# Mutating a nanobody against dihydroneopterin aldolase

Target, a bacterial dihydroneopterin aldolase: MKIFFEGLELETIIGLWDWERKEKRIILCDCIVEFDYQKSDAIEDTINYADLATSFRKIAQDQSYYLLERLLEDLKTFMHENIPQLLAYQIKLTKIDVLEHAKCCGVEDTWSKSNKHSI

Starting nanobody: QVQLVESGGGSVQAGGSLRLSCAASGSTYIVANMGWYRQAPGKQRELVAAIPLFGGTEYADFVKGRFTISRDNAKNTVYLQMNSLKPEDTAVYYCKAIFFRSGRGSTLYDYWGQGTQVTVSS

Folding the sequences together gives this model.
């Protein structure tokens, strides 16, 4: 089973410059999560994407970051620690403060539960 | 500072019902898991029910469908509806919460409530 959200607004302090440290900015998050779905129509037997999105926003609001990669690592750690049925994810963070001649920039990572483990 | 505020304990006759509540407050951390444990005099503390943020609920075998755990994530509150209560359910009931905090080192932190007495008379 996959759930996803796109364009989730994360409000956080991000960057190295002194003026960047003074106010929060918007980072966009796209996330797809694959999990082992149990045979139930109960909300507690699936991953509620609203709860996941709320958790990501809290993580970003509670911390300040120098690097976008560090925020990404904190979101990845949350998924690994709190989603026992997790099989895979794809997550992208987009900074809308553009580079010259670019609309945006960001970081992206994927992870899947490997089946190439040594036996 | 994290606080767990328990309510709903008390005395009831066998066959009666009680609803326990536990609100987690005073923290910006994510409440990853919440649950109830109980301890009768001379016994070890034992799991009653747990409800993680993601995944299915857990119940001890002695619950046998009599108790229902639920959570309100907007209020960081867990509930235990206890029906068909028996004298052997008499115990101190403890709320437990596990918080997630990002950062270096440990990311999961356990916290216990003070406990609330449940007494079931025959």
């Amino acid at each position: 089973m996959k759930i996803f959200f796109e364009g989730l607004e994360l409000e956080t302090i991000i960057g190295l410059w002194d003026w960047e440290r003074k106010e929060k900015r918007i980072i966009l998050c796209d996330c797809i999560v694959e999990f082992d779905y149990q045979k139930s129509d109960a909300i507690e037997d699936t991953i509620n994407y609203a709860d996941l999105a709320t958790s990501f926003r809290k993580i970003a609001q509670d911390q300040s970051y120098y690097l976008l990669e560090r925020l990404l690592e904190d979101l990845k750690t949350f998924m690994h620690e709190n989603i026992p049925q997790l099989l895979a994810y794809q997550i992208k963070l987009t900074k809308i403060d553009v580079l010259e001649h670019a609309k945006c920039c960001g970081v992206e990572d994927t992870w899947s539960k490997s089946n190439k483990h040594s036996i | 500072q994290v606080q767990l505020v328990e309510s709903g304990g008390g005395s009831v006759q066998a066959g009666g019902s009680l609803r326990l509540s536990c609100a987690a407050s005073g923290s910006t951390y994510i409440v990853a898991n919440m649950g109830w444990y109980r301890q009768a005099p001379g016994k070890q503390r034992e799991l009653v029910a747990a409800i993680p943020l993601f995944g299915g609920t857990e119940y001890a075998d002695f619950v046998k469908g009599r108790f229902t755990i639920s959570r309100d994530n907007a209020k960081n509150t867990v509930y235990l509806q206890m029906n068909s209560l028996k004298p052997e359910d008499t115990a101190v009931y403890y709320c437990k919460a596990i918080f997630f905090r990002s950062g270096r080192g440990s990311t999961l932190y356990d916290y216990w409530g003070q406990g609330t007495q449940v007494t079931v008379s025959s």

The site is mostly helical. Target residues I47, L52, I59, F78 and I83 offer a hydrophobic surface, accompanied by acidic D51, D62, D74 and E81. The starting binder meets it with I30 in CDR1, L53 and F54 in CDR2, framework N73, and F100 and S102 in CDR3.

Every structure and binding effect described here is computed, not measured. Numbering is sequential along each chain, mutations are always in the binder, and "the reference" is the best design so far.

## Y29L/F100W/S102G

Q: Binder Y29, in CDR1, has no lasting contact, F100 lies against target I59, T77, F78 and E81, and S102 meets target D74. Does Y29L/F100W/S102G make the association less stable?

A: No, predicted association becomes far more stable, and this variant becomes the reference. W100 keeps the hydrophobic contacts and hydrogen-bonds to target E81, which binder T107 now also touches. The backbones of G102 and G103 bond to target Q63 and D74 respectively, while L29 grazes target D62. Tryptophan's ring NH and glycine's flexibility may both help, though this variant cannot apportion credit.

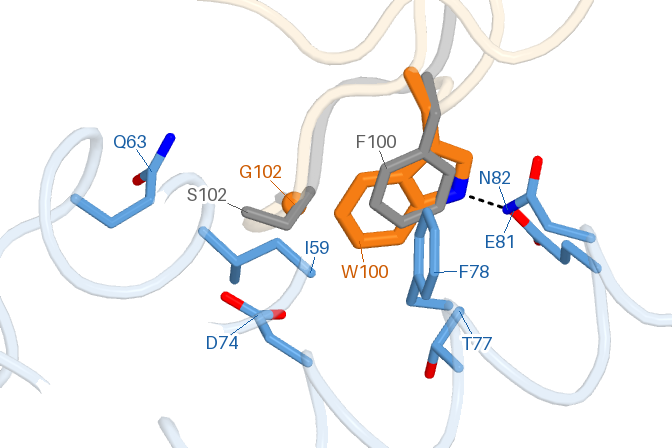
F100W and S102G, with old side chains gray and new ones orange, beside target residues in blue, including Q63, D74, F78 and E81. In every panel, a dashed line is a polar contact in that particular model; the text counts only contacts that most of the models share.

## G55H/G56R/R101N

Q: In CDR2, G55 brushes target P84 and Q85, and G56 brushes target E44. CDR3's R101 just reaches target D62 and Q63. Is G55H/G56R/R101N worth synthesizing for tighter binding?

A: No, it is predicted to bind far worse. No reliable bound arrangement emerges, so contacts cannot explain the loss. The CDR2 turn may need its small, flexible glycines.

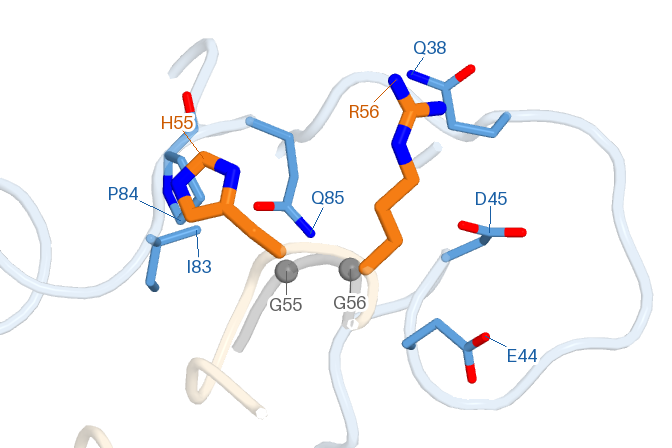
G55H and G56R, overlaid on the reference pose, near target E44, P84 and Q85.

## G55M/T107Y

Q: Binder G55 skims target P84 and Q85, while T107 in CDR3 hydrogen-bonds to target E81. Which tag fits G55M/T107Y: better, worse or tie?

A: Worse, by a wide predicted margin. The binder cannot be placed with confidence. Both mutations add bulk, so crowding at either position is possible.

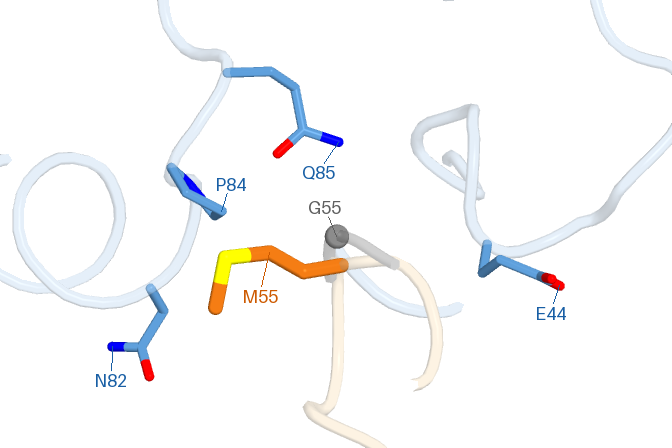
G55M, overlaid on the reference pose, near target N82, P84 and Q85.

## I30V

Q: Binder I30 nestles against target S55, K58, I59 and F78. Does the I30V variant bind less or more avidly than the reference?

A: More avidly, as modelled, and I30V is carried forward. Valine keeps the same partners, and neighbouring L29 now settles against target D62. Trimming one carbon probably lets CDR1 sit more snugly while staying hydrophobic.

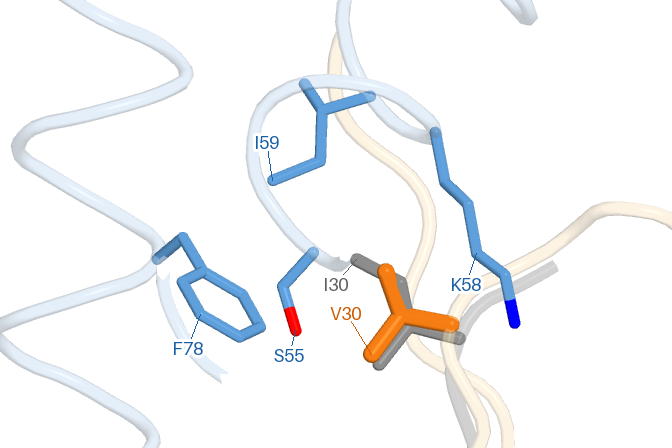
I30V among target S55, K58, I59 and F78.

## L29R/V30T/G103A

Q: Binder L29 rests on target D62, V30 sits by target I59 and F78, and the G103 backbone bonds to target D74. If L29R/V30T/G103A were the only difference from the reference, would binding remain the same?

A: No, predicted binding would fall sharply. There is no trustworthy complex to inspect. Threonine's hydroxyl may suit the hydrophobic patch poorly, or alanine may strain CDR3. Any attraction between R29 and target D62 appears not to compensate.

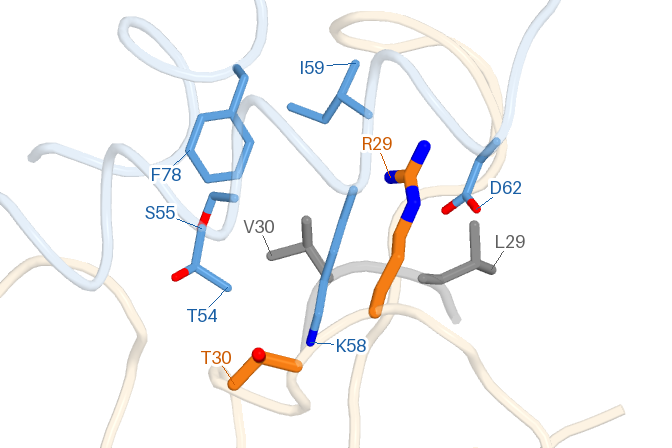
V30T and L29R, overlaid on the reference pose, near target S55, I59, D62 and F78.

## W100M

Q: Binder W100 covers target I59, T77 and F78 and hydrogen-bonds to E81. Is W100M expected to increase affinity?

A: No, a large decrease is expected, and the binder finds no convincing placement. Methionine is hydrophobic but lacks the broad ring and its NH donor, which suggests that hydrophobicity alone is insufficient here.

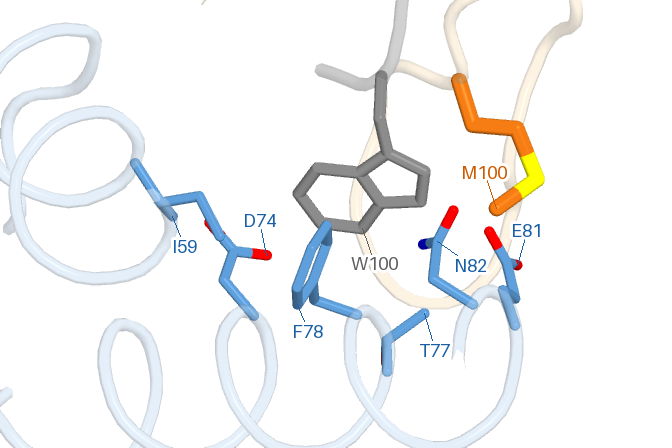
W100M, overlaid on the reference pose, near target I59, T77, F78 and E81.

## T28A/L29M/F54I

Q: In CDR1, T28 grazes target K58 and L29 leans on target D62. Binder F54 sits among target I47, D51, L52, F78, N82 and I83. Does T28A/L29M/F54I make the association less stable?

A: Yes, predicted association becomes much less stable, leaving the bound geometry uncertain. Branched isoleucine may fill the pocket less well than a flat ring, although the CDR1 mutations could contribute.

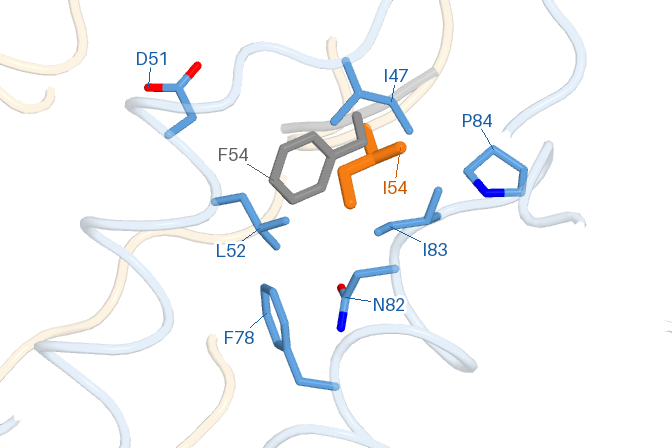
F54I, overlaid on the reference pose, near target I47, L52, F78 and I83.

## F54H/G56S

Q: Binder F54 occupies the pocket lined by target I47, L52, F78 and I83, and G56 lightly touches target E44. Is F54H/G56S worth synthesizing for tighter binding?

A: No, computed binding is far worse, with no dependable structure. Histidine keeps a ring but is smaller and more polar, probably a poor match for this greasy lining. Losing the glycine may also matter.

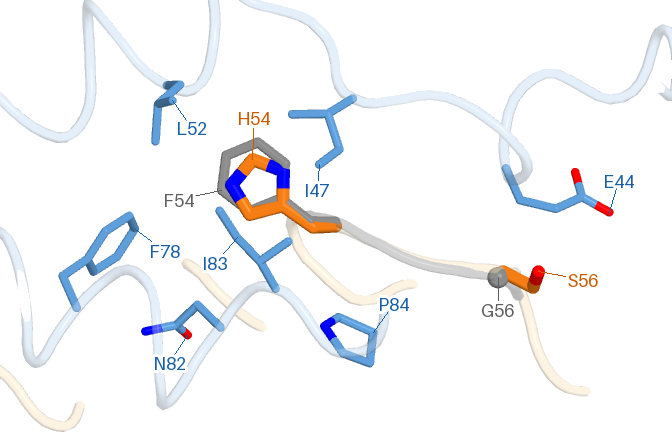
F54H and G56S, overlaid on the reference pose, near target E44, I47, L52 and I83.

## A32V/T107S

Q: A32, in CDR1, only just reaches target N82, while binder T107 lies against target E81 and hydrogen-bonds to it. Is A32V/T107S better, worse or a tie?

A: Better in the prediction, and it becomes the reference. V32 presses against target F78 and N82. S107 has no persistent contact, but binder S106 takes over the bond to E81, and in this design R101 forms a salt bridge with target D62. The extra hydrophobic packing is a plausible cause, though the CDR3 adjustment could share the credit.

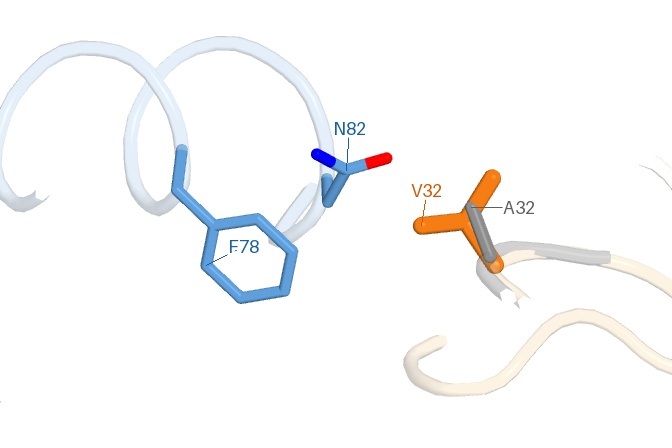
A32V beside target F78 and N82.

## L29Y/V30I/G102S

Q: Binder L29 contacts target D62, V30 contacts target S55, K58 and F78, and G102 now skims target Q63 and D74. Does L29Y/V30I/G102S, which restores the starting residues, bind less or more avidly?

A: Much less avidly, by prediction. Y29 merely grazes target K58, I30 adds target I59, and S102 hydrogen-bonds to target D74. Binder S107 replaces S106 at target E81, while the R101 salt bridge and G103 backbone bond disappear. The new contacts seem to come at the cost of a better loop arrangement.

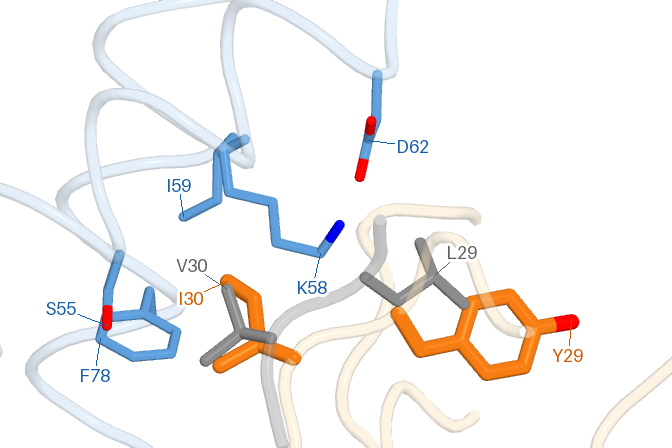
V30I and L29Y near target S55, K58, I59, D62 and F78.

## F54L/W100I/R101T

Q: Binder F54 and W100 both touch target F78, W100 also bonds to target E81, and R101 pairs with target D62. With F54L/W100I/R101T as the only difference, would binding remain the same?

A: No, it is predicted to drop steeply, and no credible binding mode appears. Removing both aromatic rings and a positive charge probably costs packing and polar attraction together, in unknown shares.

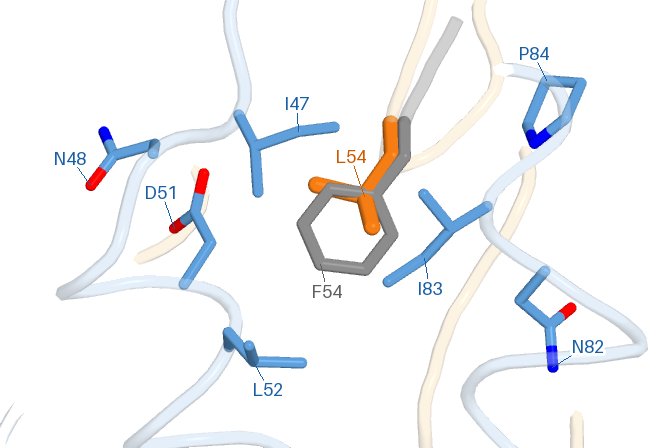
F54L, overlaid on the reference pose, near target I47, D51, L52 and I83.

## L29A/V30S/G55T

Q: Binder L29 rests on target D62, V30 meets target S55, K58 and F78, and G55 brushes target E44, P84 and Q85. Is L29A/V30S/G55T expected to increase affinity?

A: No, a large decrease is expected, with the binder's position unresolved. Smaller side chains may strip CDR1 of hydrophobic contact, and branched threonine may distort the CDR2 turn.

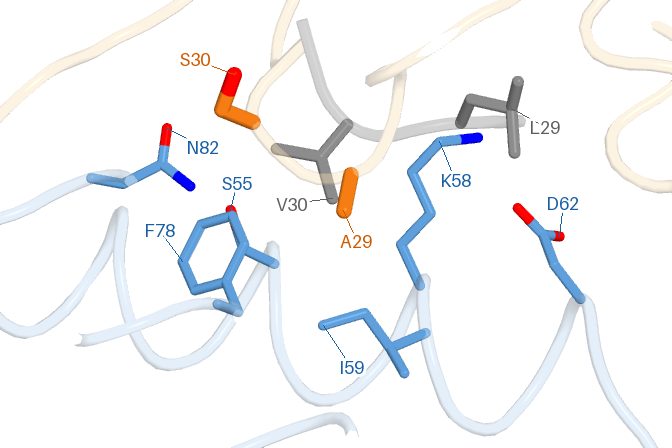
V30S and L29A near target S55, K58, D62 and F78.

## W100L

Q: Binder W100 spans target I59, T77 and F78 and donates a hydrogen bond to E81. Does W100L make the association less stable?

A: Yes, modelled association becomes far less stable, and no reliable complex results. Like methionine, leucine cannot supply that hydrogen bond and probably covers too little surface.

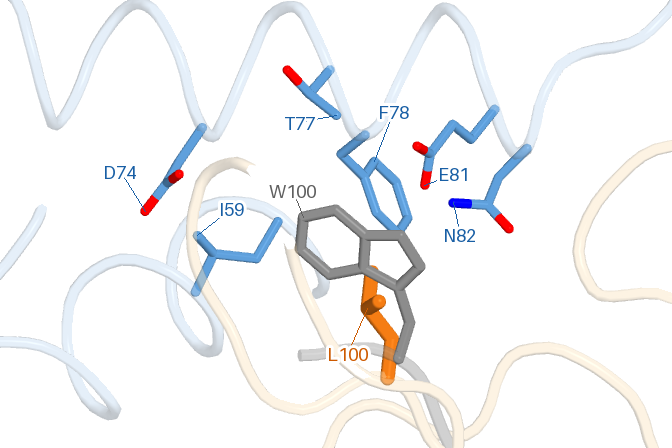
W100L, overlaid on the reference pose, near target I59, T77, F78 and E81.

## L29F/E58N/I98T

Q: Binder L29 touches target D62, whereas E58 in CDR2 and I98 in CDR3 make no sustained contact. Is L29F/E58N/I98T worth synthesizing for tighter binding?

A: No, it is predicted to bind worse. F29 still meets target D62, binder T28 gains a hydrogen bond to it, and N58 and T98 stay disengaged. These contacts do not explain the decline.

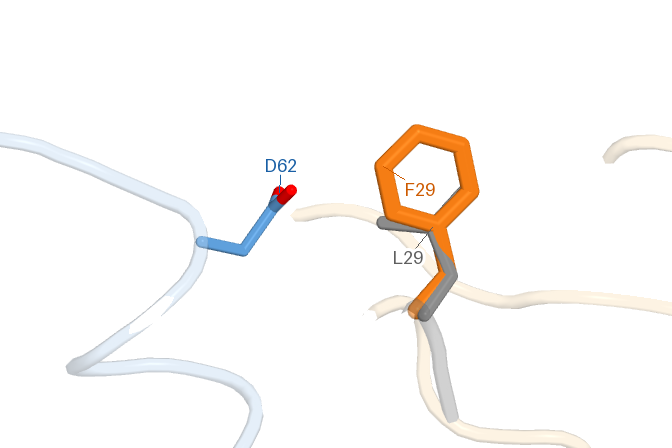
L29F beside target D62.

## G102R

Q: Binder G102 makes only glancing contact with target Q63 and D74. Should G102R be tagged better, worse or tie?

A: Worse, as computed. R102 forms a salt bridge with target D74 but also approaches the like charge of target R70. The G103 backbone bond is lost, and binder S107 replaces S106 at target E81. The variant containing G102S showed both shifts too, suggesting that a side chain here disturbs the loop, with repulsion a possible extra cost for arginine.

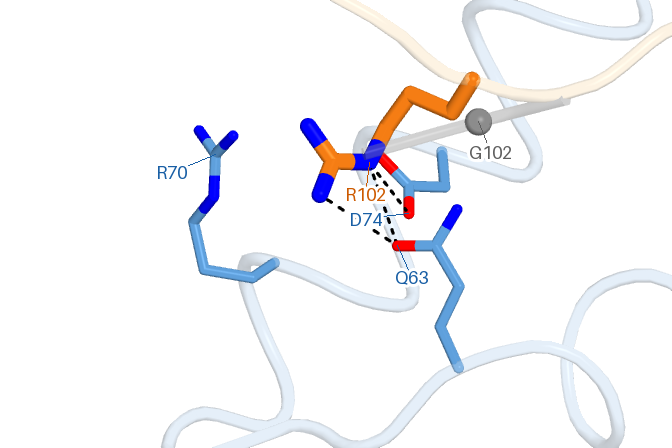
G102R near target Q63, R70 and D74.

## W100F

Q: Binder W100 lies across target I59, T77 and F78 and bonds to E81. Does the W100F variant bind less or more avidly than the reference?

A: Far less avidly, according to the prediction. Phenylalanine keeps those packing partners but cannot hydrogen-bond to E81. Binder R101 loses its salt bridge, N73 loses its packing against target D51, and S107 replaces S106 at E81. This single mutation isolates tryptophan's value, which probably comes from its larger ring and NH donor together.

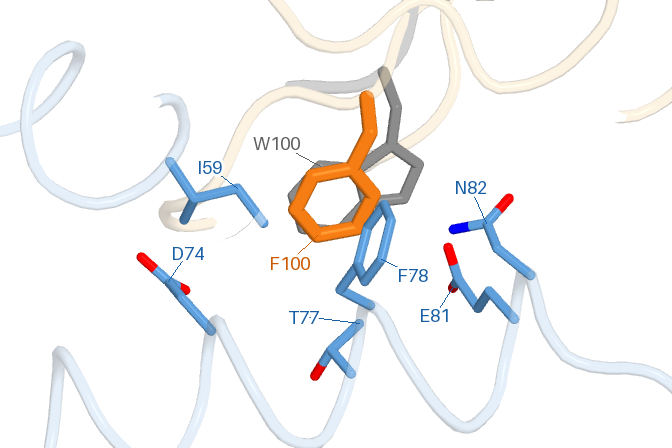
W100F near target I59, T77, F78 and E81.

## The resulting design

The best design carries Y29L/I30V/A32V/F100W/S102G/T107S. It is predicted to bind far better than the start, with a confidently modelled interface.

Its sequence: QVQLVESGGGSVQAGGSLRLSCAASGSTLVVVNMGWYRQAPGKQRELVAAIPLFGGTEYADFVKGRFTISRDNAKNTVYLQMNSLKPEDTAVYYCKAIFWRGGRGSSLYDYWGQGTQVTVSS

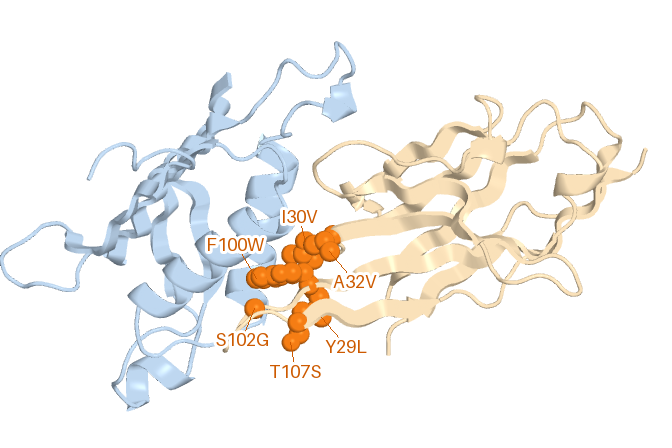
The whole complex, with the target pale blue, the binder pale orange, and side chains that differ from the start as orange spheres.

## What this target wants

The predictions favor hydrophobic packing around target F78. The clearest preference is for binder W100, which combines a broad ring with a hydrogen bond to target E81. Methionine, leucine and phenylalanine each fall far short. Binder F54 fills the adjacent pocket, and every variant replacing it fares much worse, though always with other mutations present.

In CDR1, the predictions favor compact hydrophobic residues. Valine beats isoleucine at position 30, while L29 and V32 each arrive within a favorable combination. Polar contacts complete the interface, with binder N73, R101, the G103 backbone and S106 engaging target D51, D62, D74 and E81 respectively.

The predictions also favor glycine at binder position 102 and, on the weaker evidence of combined mutations, at 55, 56 and 103. They argue against shrinking the aromatic anchors, making position 30 polar, or adding a positive charge near target R70, even when it gains a salt bridge.